Side-chain changes in a nanobody designed against a monooxygenase

Target monooxygenase: MHIQVINFGINVSQKDFVAEAEGVAPVFATMPGLIGKYWLGDEENGIYGGVYIWENKEACEAYKSGEVFSAVMTGMGFVDPTSKDFGVIESLTAMTT

Starting nanobody, numbered sequentially along the chain: EVQLVESGGGLVQPGGSLTLSCAASGFDFDFYIMAWYRQAPGKKRELVAFILSRLMQNYMDSVKGRFTISRDNAKNSVYLQMNSLRAEDTAVYYCAAKLPGSDDRSWGQGTLVTVSS

In silico complex, binder last:
């Protein structure tokens, strides 16, 4: 299991962001090696993003080399995007799951 | 059968504008990354722009601020608005489609854009 956290700002309203994201969400539903994605929003502070649950690091790295990730990180639609990804500390995680 | 049909190419003067269109059929358009590529004489085919959604798009550096890619999922169509055209933009422009994470692209036949005085 490999966890990725992406954060960014937006130049549109939250309503408009959600409307656009609804059209893109099916792409993530069929993304190779993606177990799930939690879509994040903090309207008060203008911070948005996603928590990506990957089967393994290889699936996360394949995504990071692709066009969808490139559009988020280097495209013109998002403000100050960041991406950090982590392996799971399994022994600790098992104690709280 | 996957089909991509480009249109809108032609002769235009430097500083002019042109809109390219691509009509797609034979696949589930909403899930595909749509793109424009171009190939000038004697050069390799290069990516110009791609789009998944209004917020998820990207451009090659030399066309940023001049070209705009858009898509209309209801019409299964993708567009390239080209403004402030330069002689160096002269090329055959190709519409392309692929699924995210795939290396397999479908191609149109191309439409010629000539920027000349």
């Amino acid at each position: 299991m490999h966890i990725q956290v992406i954060n960014f700002g937006i130049n549109v309203s939250q309503k408009d962001f959600v409307a656009e994201a609804e059209g893109v969400a099916p792409v993530f539903a069929t993304m190779p090696g993606l177990i799930g994605k939690y879509w994040l929003g903090d309207e008060e502070n203008g911070i948005y993003g996603g928590v990506y649950i990957w089967e393994n690091k290889e699936a996360c790295e394949a995504y990071k080399s692709g066009e969808v990730f490139s559009a988020v990180m280097t495209g013109m639609g998002f403000v100050d995007p960041t991406s950090k990804d982590f392996g799971v500390i399994e022994s600790l995680t098992a104690m709280t799951t | 059968e996957v089909q991509l049909v480009e249109s809108g190419g032609g002769l235009v003067q430097p500083g002019g504008s042109l809109t390219l269109s691509c009509a797609a059929s034979g696949f589930d358009f909403d899930f595909y990354i749509m793109a424009w590529y171009r190939q000038a004489p004697g050069k390799k085919r290069e990516l110009v722009a791609f789009i998944l959604s209004r917020l998820m798009q990207n451009y090659m550096d030399s066309v940023k601020g001049r070209f705009t890619i858009s898509r209309d999922n209801a019409k299964n169509s993708v567009y390239l608005q080209m403004n402030s055209l330069r002689a160096e933009d002269t090329a055959v422009y190709y519409c392309a489609a692929k699924l995210p994470g795939s290396d397999d692209r479908s191609w149109g036949q191309g439409t010629l854009v000539t920027v000349s005085s």

All structures and binding changes described here were computed predictions, not laboratory measurements.

The first variant carried L55T in the nanobody's CDR2 loop, where Leu55 lay against Val12, Phe17 and Glu20 of the target. The modelled interaction got weaker, and the starting design remained the running best. No reliable binding pose emerged, so there were no new contacts to explain the loss.

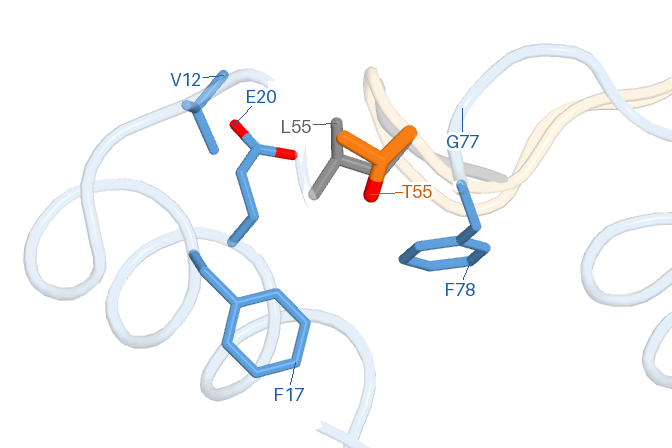
L55T beside target Val12, Phe17 and Glu20, with the old side chain in gray, the new one in orange and target residues in blue. Dashes in these pictures mark polar contacts in a single prediction; a bond that most other predictions lack is treated as absent in the text.

N58T replaced a CDR2 asparagine that hydrogen bonded to the target's Ser70 and Thr74. This weakened the modelled interaction, and the nanobody could not be placed with confidence. Threonine is also polar, but its shorter reach may have kept it from making the same bonds.

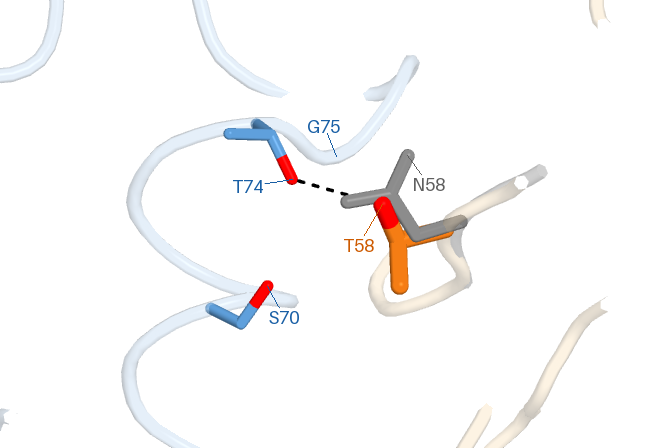
N58T near target Ser70, Thr74 and Gly75.

In CDR1, F31L changed a phenylalanine that rested on the target's Pro26. The modelled interaction got stronger, making this variant the running best. Leu31 touched the same proline, so the gain may have come from a smaller, nonaromatic side chain fitting more easily against that helix.

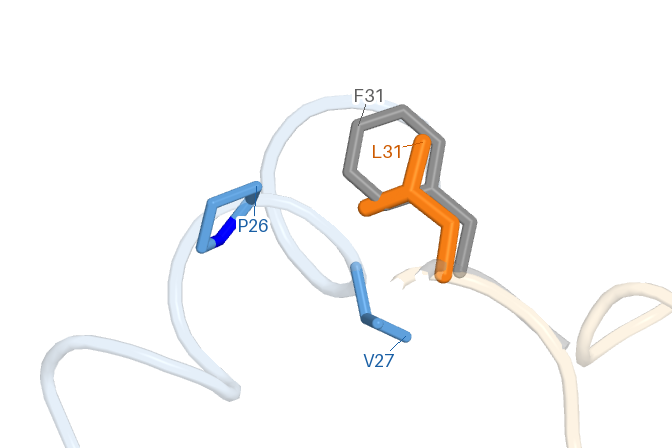
F31L beside target Pro26 and Val27.

With Leu31 carried forward, R54S altered the CDR2 arginine that formed a salt bridge with target Glu20. The result was a weaker modelled interaction. Ser54 hydrogen bonded to Glu20, while the nanobody's Leu55 lost target Val12 and its Tyr59 gained target Met76. A neutral hydroxyl was probably a poor substitute for a positive charge beside the glutamate.

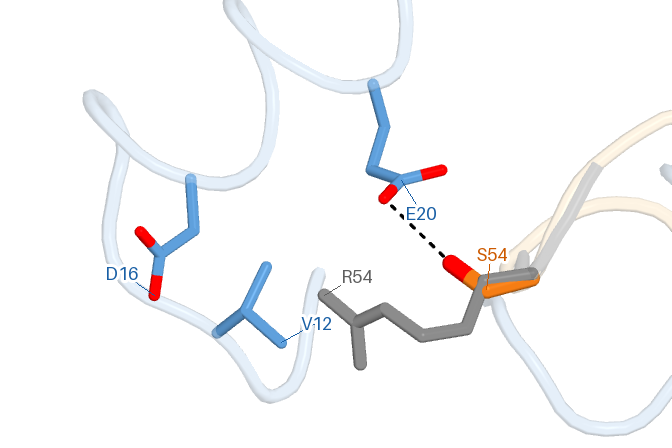
R54S with target Val12, Asp16 and Glu20.

R105G removed a CDR3 side chain that made a salt bridge with target Glu67. The modelled interaction was about as strong as before, and the running best kept Arg105. Gly105 made no consistent contact with the target. The bridge may have been dispensable because the nanobody's Lys98 also paired with Glu67.

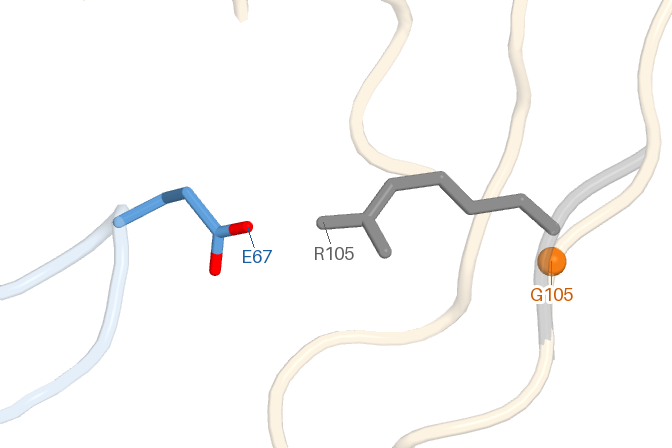
R105G next to target Glu67.

L31W put tryptophan in place of the nanobody leucine that touched target Pro26. The modelled interaction weakened. Trp31 still met Pro26, but the nanobody's Pro100 lost contact with target Val68, and its Lys64 gained a hydrogen bond to the backbone of target Thr74. These distant changes suggested that the bulky ring had shifted the way the nanobody sat.

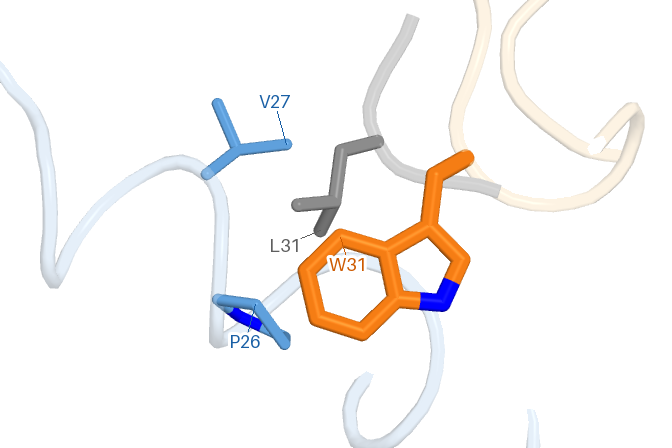
L31W beside target Pro26 and Val27.

The next mutation, F50R, changed a CDR2 phenylalanine lying against the target's Glu67 and Ala71. It made the modelled interaction weaker. Arg50 kept Glu67, lost Ala71 and hydrogen bonded to target Ser70, which no longer bonded to the nanobody's Asn58. Nanobody Leu55 gained packing and a backbone hydrogen bond with target Gly77, and nanobody Met56 reached Ala71. These additions apparently did not repay the loss of the ring and the asparagine's bond, and the new arginine formed no salt bridge with Glu67.

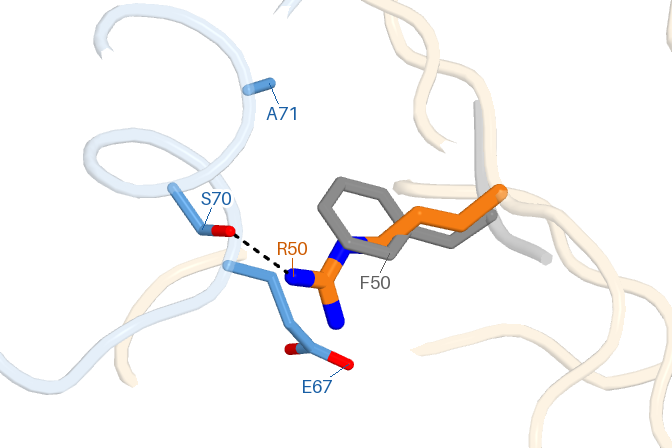
F50R with target Glu67, Ser70 and Ala71.

L55D introduced a negative charge where the nanobody's Leu55 contacted target Val12, Phe17 and Glu20. The modelled interaction held roughly steady, and leucine was retained. Asp55 lay against target Phe78, and the salt bridge from nanobody Arg54 to Glu20 disappeared. Meanwhile, the nanobody's Leu31, Leu52 and Ser53 gained contacts with target Val27, Val68 and Glu20, respectively. This repacking may have offset the losses, so a hydrophobic residue did not appear essential at position 55.

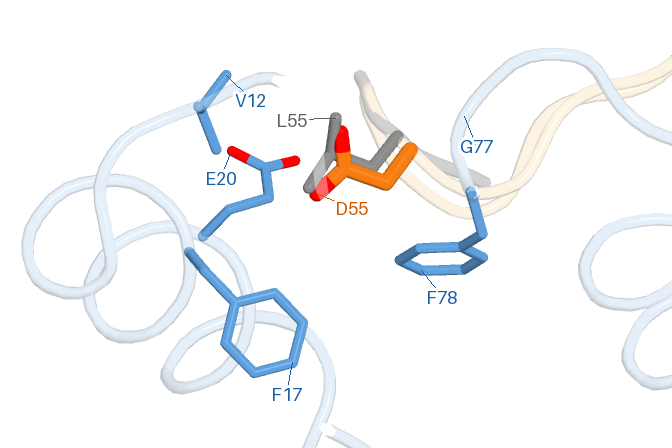
L55D among target Val12, Phe17, Glu20 and Phe78.

Q57L replaced a CDR2 glutamine that only grazed the target's Ala71 and Gly75. There was little change in the modelled interaction, and Gln57 stayed. Leu57 brushed the same residues and target Met76, probably burying too little surface to profit from being hydrophobic.

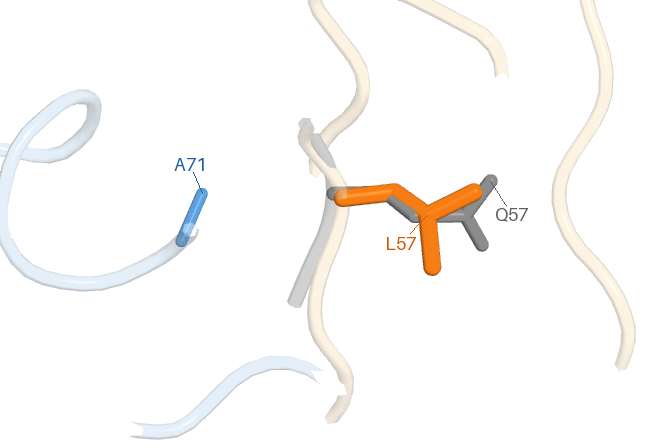
Q57L near target Ala71.

Q57M exchanged that same glutamine, at the fringe of target Ala71 and Gly75, for methionine. The modelled interaction became weaker. Met57 made the same faint contacts as leucine had, and the nanobody's Tyr59 gained target Met76. The contacts did not explain why methionine fared worse.

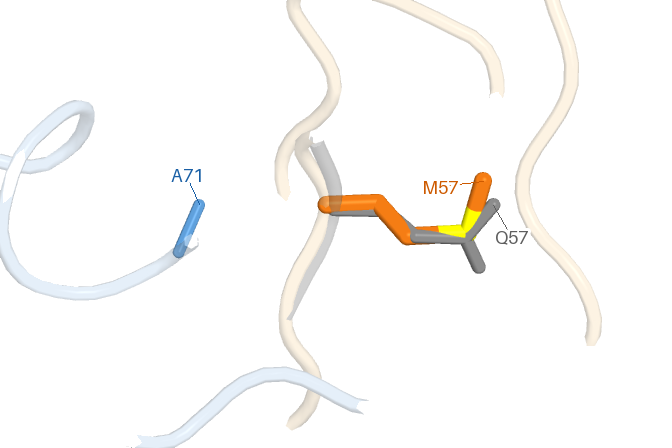
Q57M near target Ala71.

S53K placed lysine at a CDR2 serine that was in light contact with target Glu20 and Val24. The modelled interaction got much weaker, and no dependable pose was found. Although a glutamate was nearby, there may have been no room for a long, charged side chain.

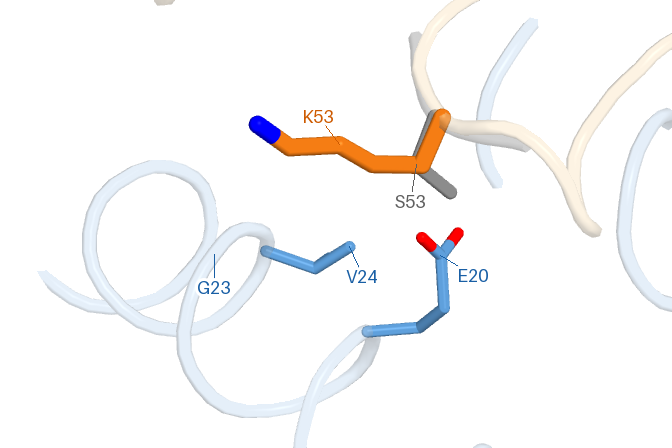
S53K with target Glu20, Gly23 and Val24.

In CDR1, L31K swapped the leucine on target Pro26 for lysine. A weaker modelled interaction followed. Lys31 left Pro26 and only skimmed target Val27, while the nanobody's Ile33 lost its contact with target Glu67. This nonpolar patch probably offered a charged group nothing in exchange for the water it would have to shed.

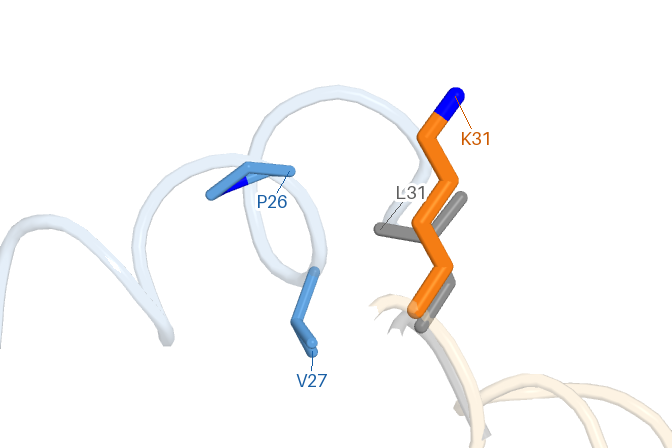
L31K beside target Pro26 and Val27.

L31M substituted methionine for the same leucine against target Pro26. The modelled interaction was essentially unchanged, so the running best kept Leu31. Met31 contacted both Pro26 and Val27 of the target, consistent with a site that accepted flexible, nonaromatic hydrophobic side chains.

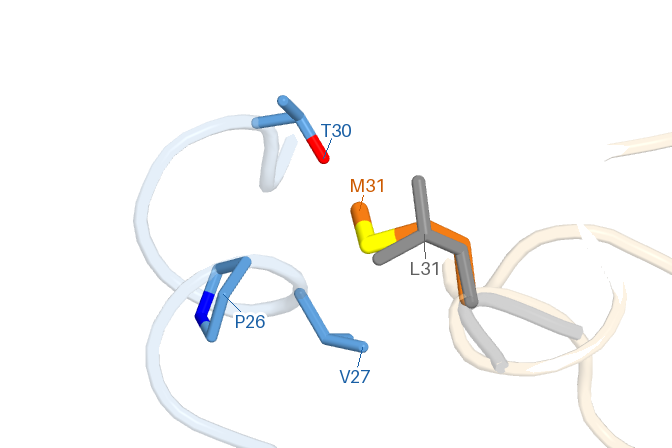
L31M with target Pro26, Val27 and Thr30.

I33L turned a CDR1 isoleucine, which leaned on target Glu67, into its isomer. The modelled interaction strengthened, and the variant with Leu31 and Leu33 became the running best. Leu33 still touched Glu67, so the contacts gave no clear reason. Moving the branch point away from the backbone may have eased the fit.

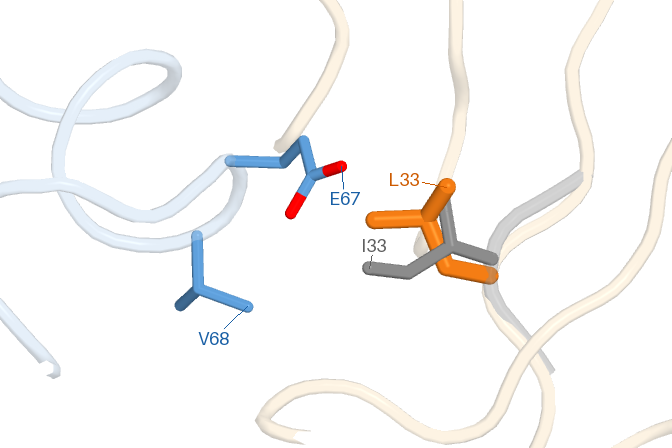
I33L next to target Glu67 and Val68.

L33K then put lysine in place of that new leucine beside target Glu67. The modelled interaction was far weaker, with no trustworthy pose. Position 33 may have needed nonpolar packing against the glutamate's carbon chain, particularly as the nanobody's Lys98 and Arg105 already supplied positive charge to that residue.

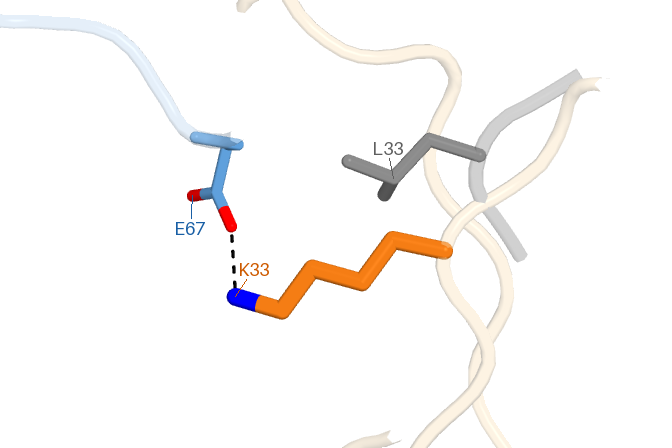
L33K next to target Glu67.

L31F restored the nanobody's original phenylalanine where leucine touched target Pro26. The modelled interaction got weaker, although Phe31 kept that contact. This agreed with the earlier comparison of the two residues and suggested that leucine's shape fitted better with either isoleucine or leucine at position 33.

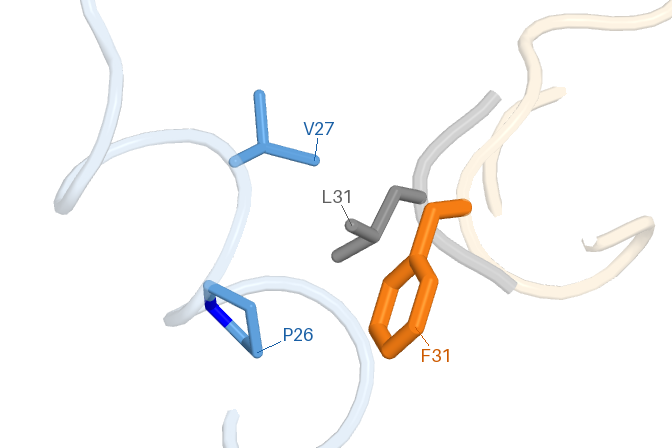
L31F beside target Pro26 and Val27.

M56L changed a CDR2 methionine nestled among the target's Val24, Val68 and Phe78. The modelled interaction became much stronger, and Leu56 joined the running best. It kept Val24 and Phe78 but contacted target Ala71 in place of Val68. Branched and less flexible than methionine, leucine may have matched this hydrophobic pocket better while giving up less freedom of movement.

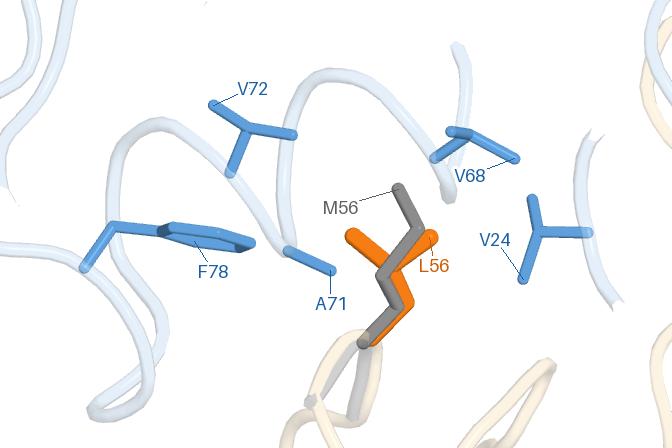
M56L among target Val24, Val68, Ala71, Val72 and Phe78.

On that background, Q57F put an aromatic ring at the nanobody glutamine that lightly touched target Ala71 and Gly75. The modelled interaction weakened sharply. Phe57 settled against target Met76 and Gly77, and nanobody Tyr59 also reached Met76, but nanobody Leu31 lost the contact it had by then with target Val27. Accommodating the ring at this edge may have disturbed the fit across the interface.

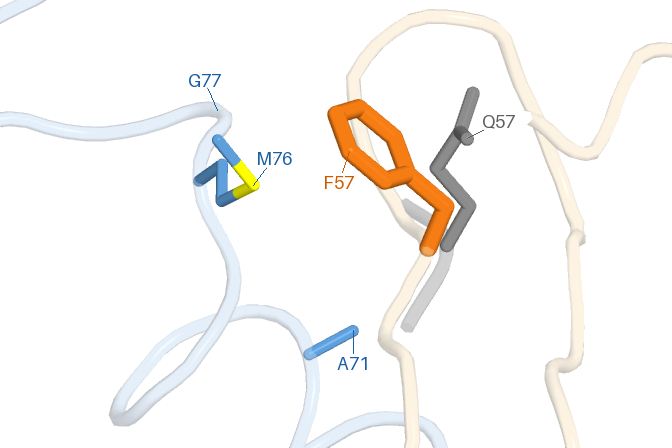
Q57F with target Ala71, Met76 and Gly77.

L31Y introduced tyrosine where the nanobody's Leu31 lay against target Pro26 and Val27. The modelled interaction came out weaker. Tyr31 kept both partners, and nanobody Leu52 gained target Val24, so the contacts alone did not account for the result. As with phenylalanine and tryptophan, a rigid ring seemed to suit this surface less well than leucine.

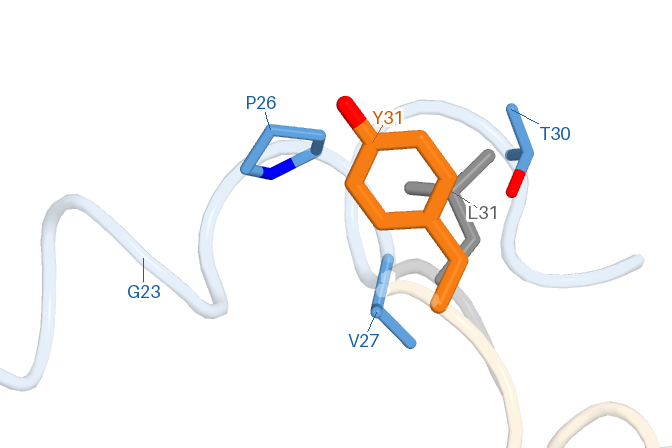
L31Y with target Gly23, Pro26, Val27 and Thr30.

The best design overall combined F31L, I33L and M56L. Its modelled interaction was much stronger than that of the starting nanobody, and its interface was predicted with confidence.

Final nanobody: EVQLVESGGGLVQPGGSLTLSCAASGFDFDLYLMAWYRQAPGKKRELVAFILSRLLQNYMDSVKGRFTISRDNAKNSVYLQMNSLRAEDTAVYYCAAKLPGSDDRSWGQGTLVTVSS

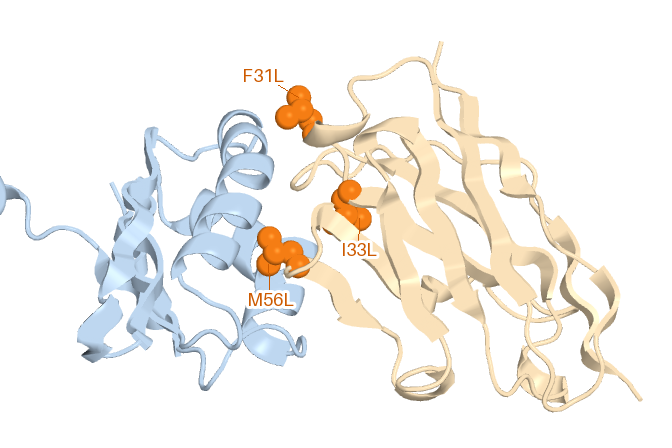
The whole final complex, with the target in pale blue, the nanobody in pale orange and the side chains changed by F31L, I33L and M56L as orange spheres.

Against this target, the predictions favored refining the shape of hydrophobic side chains already at the interface. Leucine at nanobody position 56, against target Val24, Ala71 and Phe78, gave the largest gain. Position 31 did best with leucine or methionine on target Pro26 and Val27, and position 33 with leucine against target Glu67. Around these, the nanobody's Phe50 covered target Glu67 and Ala71, and its Leu55 met target Val12 and Glu20, though aspartate did about as well there. Nanobody Leu52, Leu99 and Pro100 added packing across target Val27, Thr30 and Val68, but were never varied.

Among polar contacts, the predictions favored keeping nanobody Arg54 paired with target Glu20, and nanobody Asn58 bonded to target Ser70 and Thr74. The nanobody's Lys98 and Arg105 both paired with target Glu67, although Arg105 could be lost with little predicted effect. The nanobody changes to avoid were aromatic rings at position 31, phenylalanine or methionine at 57, threonine at 55 or 58, serine at 54, arginine at 50, and lysine at 31, 33 or 53. Added positive charge weakened the modelled interaction wherever it was tried, even beside a target glutamate.